# Mutating a minibinder against a DUF4214 domain-containing protein

How can a small helical protein cover a patch of leucine, isoleucine and phenylalanine side chains while accommodating the charged and polar groups among them? Burying hydrocarbon is generally favorable, but taking water away from a charge is costly unless a partner replaces it. This is the problem posed by our site on a DUF4214 domain-containing protein from Betaproteobacteria.

Target sequence: MSFHLYRINELYSNSDGSIQFIEMSVGDFNAESFWINQSISVTQGSATNTFSFPANLANTSTANTTVLIATQGFANLGVATPDFIIPAGFLFTNGSATVNFADVDTVTYNALPLDGTNSIDRNGAIAVNSPKNFAGETGTVQGNLIAGTDGTDQGNLMVGTDGADTLTGTAGNDFLNGLGGDDSLDGGAGADTAVYSGSSSAFGINATASGFSVSGPEGNDTLVNMERFDFQDKNLAFDLAQGQAAGNTVRLIGAAFDTQNITPEFVTIGLQLFDGGRSMLEVSQLAIDTPLFASLAGSSSNADFVNLVYQNVVGAPPSAEERDFYVGLLQGNGGSMAQAELLVLAADSAMNETNINLVGLSQNGVEYTG

Starting minibinder, 67 residues: MSNAERTLEKWIRKFKKKYGSPEAQEKAREIEEELEEARRRAKNKRELEDKIAVLELALQQLKMIFD

All structures and binding effects described here are computed predictions, and none has been measured. Each mutant is made from, and compared with, the best design so far, called the reference.

## R46E

Q: Is predicted binding better after R46E, or not?

A: Not better; it is about unchanged, and the starting design remains the reference. R46, in binder helix 3, forms a salt bridge with target E282. It also lies against target R278, with a backbone hydrogen bond, despite their shared positive charge.

Glutamate still touches R278, but gives up both bonds and puts a negative charge near E282. Binder E49 also loses its salt bridge to R278. Relief of the repulsion between the arginines may offset these costs.

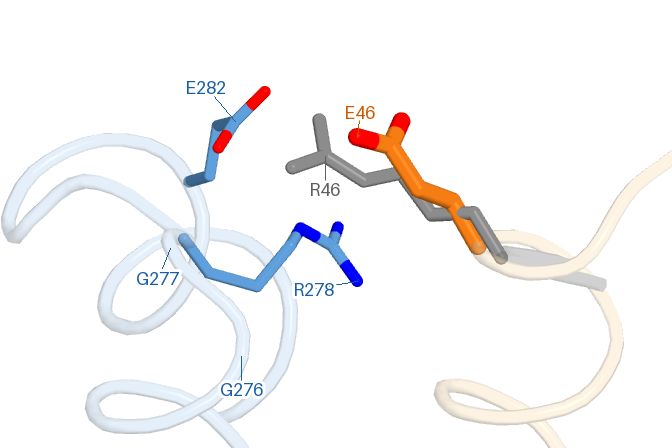
R46E near target R278 and E282, with the old side chain gray, the new one orange and target residues blue. Only one of the repeated predictions is pictured each time, with dashes for its possible hydrogen bonds; the description keeps to bonds found in a majority of the models.

## N3H, R6G and R46V

Q: Do N3H, R6G and R46V confer improved recognition of the target?

A: No, predicted recognition worsens greatly, and the mutations are dropped. In the reference's helix 1, N3 rests against target D153 and R6 grazes target D150, while R46 engages target R278 and E282. The mutant cannot be placed reliably on the target, so its contacts are unknown. Glycine and valine both suit helices less well than arginine, but no single mutation can be blamed.

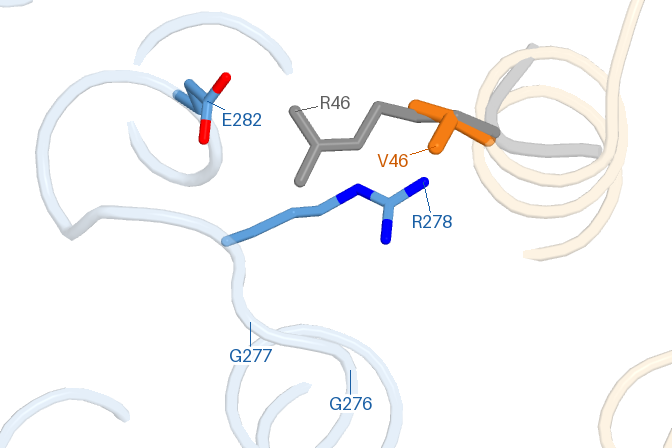
R46V near target R278 and E282, with the mutant laid onto the reference's pose.

## E49F

Q: If E49F went into the binder, would the complex be more or less stable?

A: Less stable, by prediction, so E49 stays. This helix 3 glutamate forms a salt bridge with target R278, whereas phenylalanine only brushes target L273 and R278. Elsewhere, binder T7 loses its hydrogen bond to target Q272, while binder Q61 gains contact with target P291 and a hydrogen bond to the backbone of L292. The ring probably buries too little surface to repay the lost charge pair.

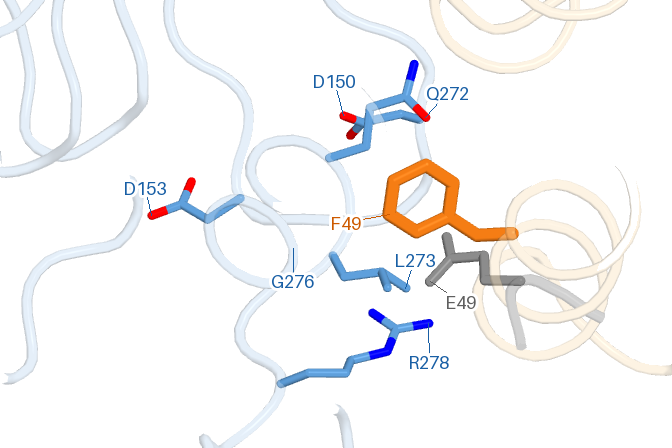
E49F beside target Q272, L273 and R278.

## R41T

Q: Does R41T strengthen binding to the target?

A: Yes, it strengthens predicted binding, and this mutant becomes the reference. Position 41 lies in binder helix 2, where neither arginine nor threonine keeps in contact with the target. A hydrogen bond appears elsewhere, between binder R6 and target T149. The effect may be indirect, as contacts at the mutated position do not explain it.

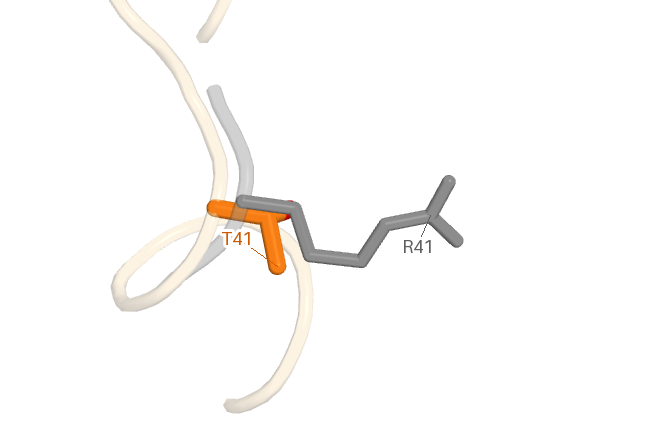
R41T, with no target residue close enough to draw.

## R46M

Q: What's the verdict on R46M?

A: Unfavorable, with weaker predicted binding, so R46 is kept. Methionine preserves the backbone hydrogen bond to target R278, but loses the packing against it and the salt bridge to target E282. Binder R6 also lets go of target T149, and binder D50 of target L286.

The lost salt bridge is unlikely to be the whole explanation, since R46E loses it too without a net penalty. A charged residue of either sign may suit these surroundings better, although the two mutants come from different references.

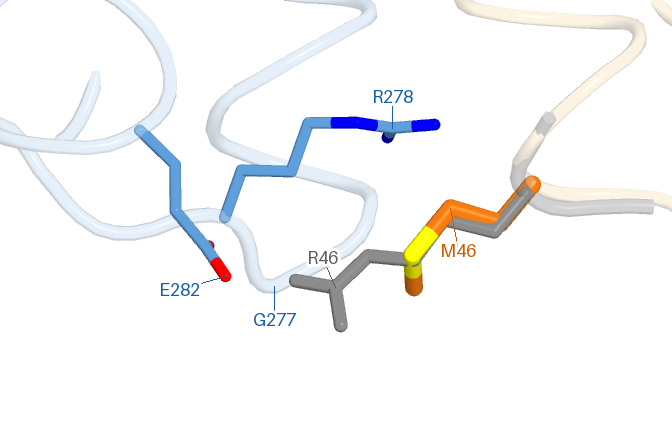
R46M beside target G277, R278 and E282.

## W11T

Q: Is binding better after W11T, or not?

A: Not. It is predicted to be far worse, and the reference stands. From binder helix 1, W11 lies against target E265, T268 and I269. With threonine there, no dependable bound arrangement emerges. A small, branched side chain cannot cover the same surface as the broad indole ring, which suggests that W11 is an anchor.

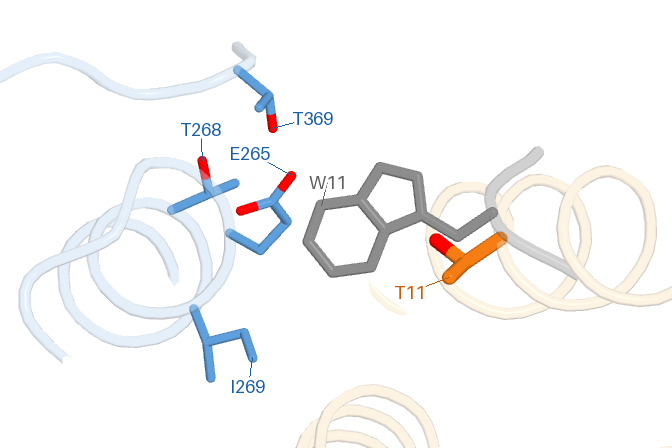
W11T with target E265, T268, I269 and T369.

## R46A, D50Q and Q60G

Q: Do R46A, D50Q and Q60G improve recognition of the target?

A: No, modelled recognition is much poorer, and none is carried forward. All three sit in binder helix 3. In the reference, R46 pairs with target E282, D50 pairs with target R278 and touches L286, and Q60 rests on target E265 and F266.

The mutant's position on the target is uncertain. Removing the charges rules out those salt bridges, and glycine may loosen the helix, but the individual effects cannot be separated.

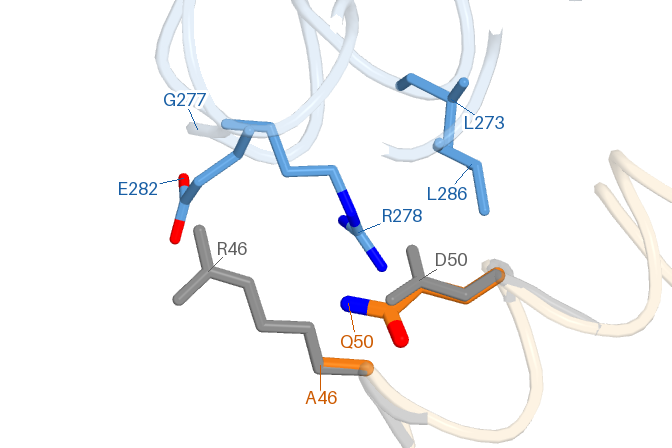
D50Q and R46A near target R278, E282 and L286, with the mutant laid onto the reference's pose.

## E56K

Q: With E56K in the binder, would the complex be more or less stable?

A: About equally stable in the prediction, so the reference is unchanged. At this helix 3 position, both glutamate and lysine lean on target I269, and lysine adds a hydrogen bond to target Q272. The methylene groups of either side chain probably supply the packing, while the new bond may merely replace one made with water.

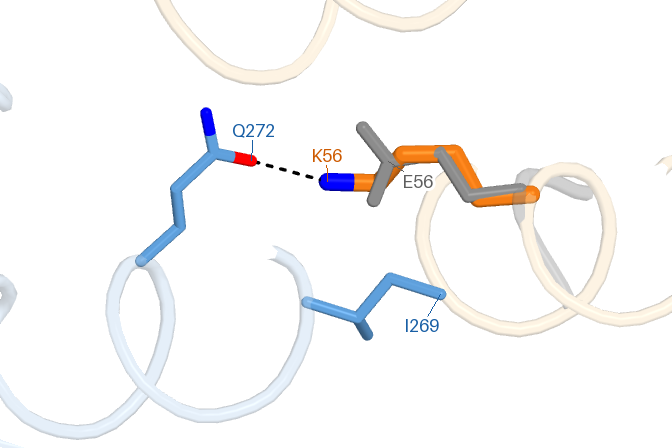
E56K beside target I269 and Q272.

## N3K, K14E and E56K

Q: Do N3K, K14E and E56K together strengthen binding?

A: Yes, computed binding is stronger, and this mutant, which retains R41T, becomes the reference. In binder helix 1, N3K exchanges a backbone hydrogen bond to target D150 for a glancing contact with target G370. Position 14, in the same helix, has no lasting target contact before or after. Binder K56 again touches target I269 and hydrogen-bonds to Q272.

Meanwhile, binder R6, T7 and K10 lose their hydrogen bonds to target T149, Q272 and the G370 backbone, respectively, so the contacts do not readily explain the gain. Because E56K alone is neutral, the benefit presumably involves N3K, K14E or the combination.

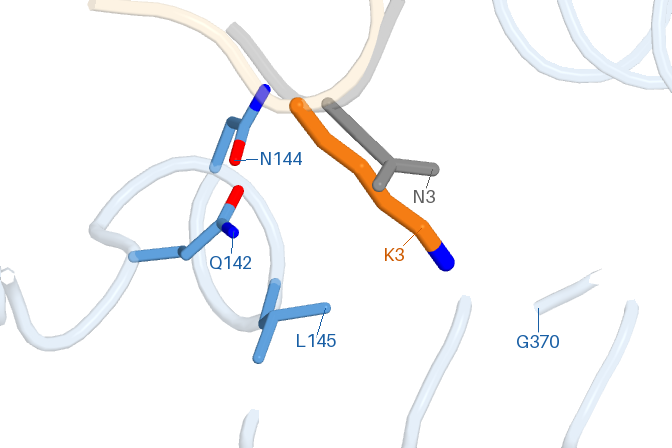
N3K near target Q142, N144, L145 and G370, with the old binder laid onto the new pose.

## K17R, K51R and A58S

Q: What's the verdict on K17R, K51R and A58S?

A: Neutral. Predicted binding is about the same, and they are not adopted. K17R in binder helix 1 and K51R in helix 3 conserve charge at positions that do not steadily engage the target. A58S, also in helix 3, adds only a faint touch on target P291, apparently too little to matter.

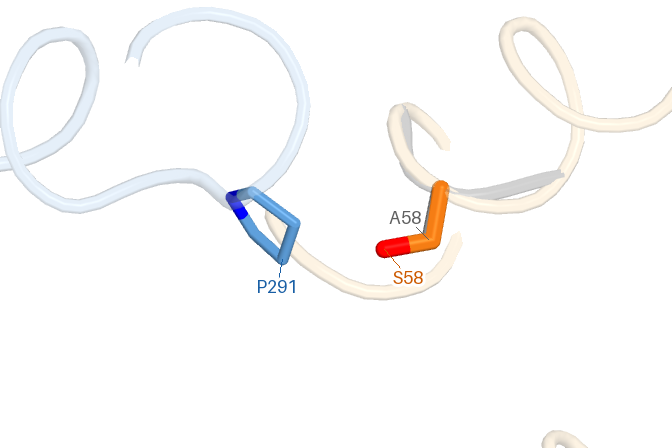
A58S near target P291, with the old binder laid onto the new pose.

## D67S

Q: Is binding better after D67S, or not?

A: Not better; it is expected to be much the same, so D67 stays. Neither side chain holds on to the target from this loop at the binder's C-terminus. Binder L57 loses contact with target F257 and L292, without an evident net cost.

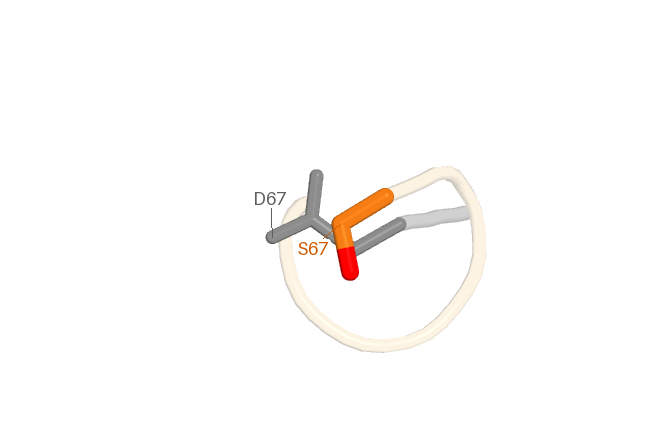
D67S, with no target residue near enough to show.

## G20P, E34R and K51R

Q: Do G20P, E34R and K51R confer improved recognition?

A: No, predicted recognition worsens, and the reference is retained. These binder positions lie in a loop, helix 2 and helix 3, respectively, and none has a persistent target contact in either design. Binder T7 regains its hydrogen bond to target Q272, while binder L57 parts from target F257 and L292. D67S loses the same packing harmlessly, so the cause may instead lie within the binder.

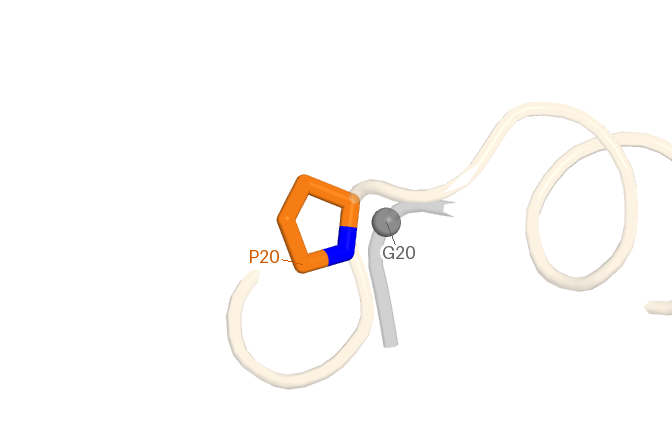
G20P, with no target residue within drawing range.

## E34R

Q: If E34R alone went into the binder, would the complex be more or less stable?

A: Less stable, as modelled, so E34 is kept. Neither residue at this helix 2 position makes sustained contact with the target. Binder T7 again bonds to target Q272, and binder L57 loses target F257.

E34R could therefore account for the preceding mutant's decline. The contacts offer no clear reason, but reversing a charge may disturb the electrostatics that help hold the binder's helices in place.

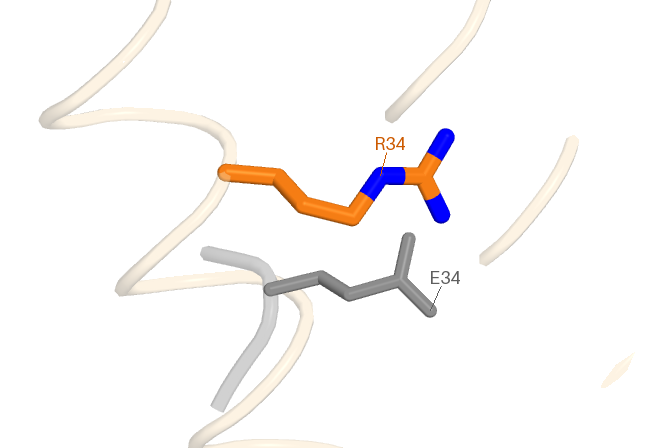
E34R, with no target residue close enough to appear.

## L57P

Q: Does L57P strengthen binding to the target?

A: No, predicted binding gets far weaker, and leucine stays. From binder helix 3, L57 nestles among target F257, F266, I269, T290 and L292. The proline mutant has no trustworthy placement on the target. Proline lacks both leucine's reach and the backbone NH needed for helical hydrogen bonding, so it probably damages the packing and the helix together.

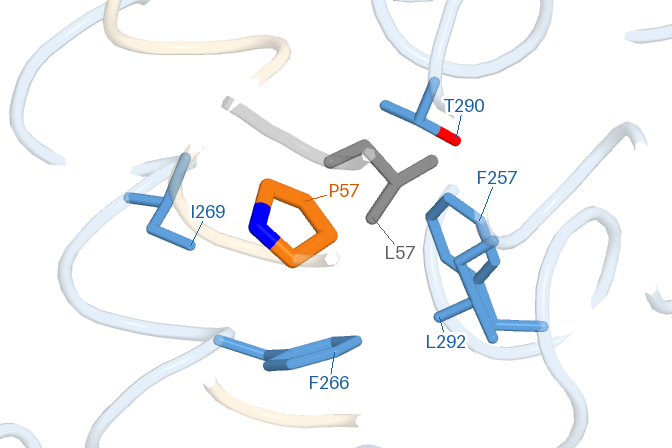
L57P among target F257, F266, I269, T290 and L292.

## The design with N3K, K14E, R41T and E56K

The best design overall carries these four mutations. It is predicted to bind far better than the starting design, and its interface is modelled with confidence.

Final sequence: MSKAERTLEKWIREFKKKYGSPEAQEKAREIEEELEEARRTAKNKRELEDKIAVLKLALQQLKMIFD

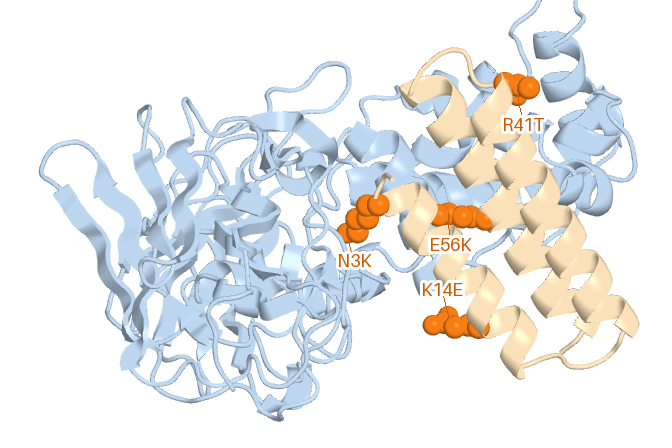
The whole final complex, with the target pale blue, the binder pale orange and side chains that differ from the start as orange spheres.

## What this target wants from a binder

The predictions favor a large aromatic side chain at binder position 11, against target E265, T268 and I269, and a helix-compatible hydrophobic one at 57, beside target F266. Binder A53, V54, Q60, Q61 and M64 extend this packing, although none is tested alone.

Around it, they favor acidic residues at binder 49 and 50, facing target R278. Position 46 accepts arginine or glutamate, and 56 accepts lysine or glutamate. Positions outside the main interface also deserve attention, as R41T and E34R show.

The changes to avoid, by these predictions, are shrinking W11, putting proline at 57, reversing the charge at 34, and replacing the charged residues at 46 or 49 with hydrophobic ones.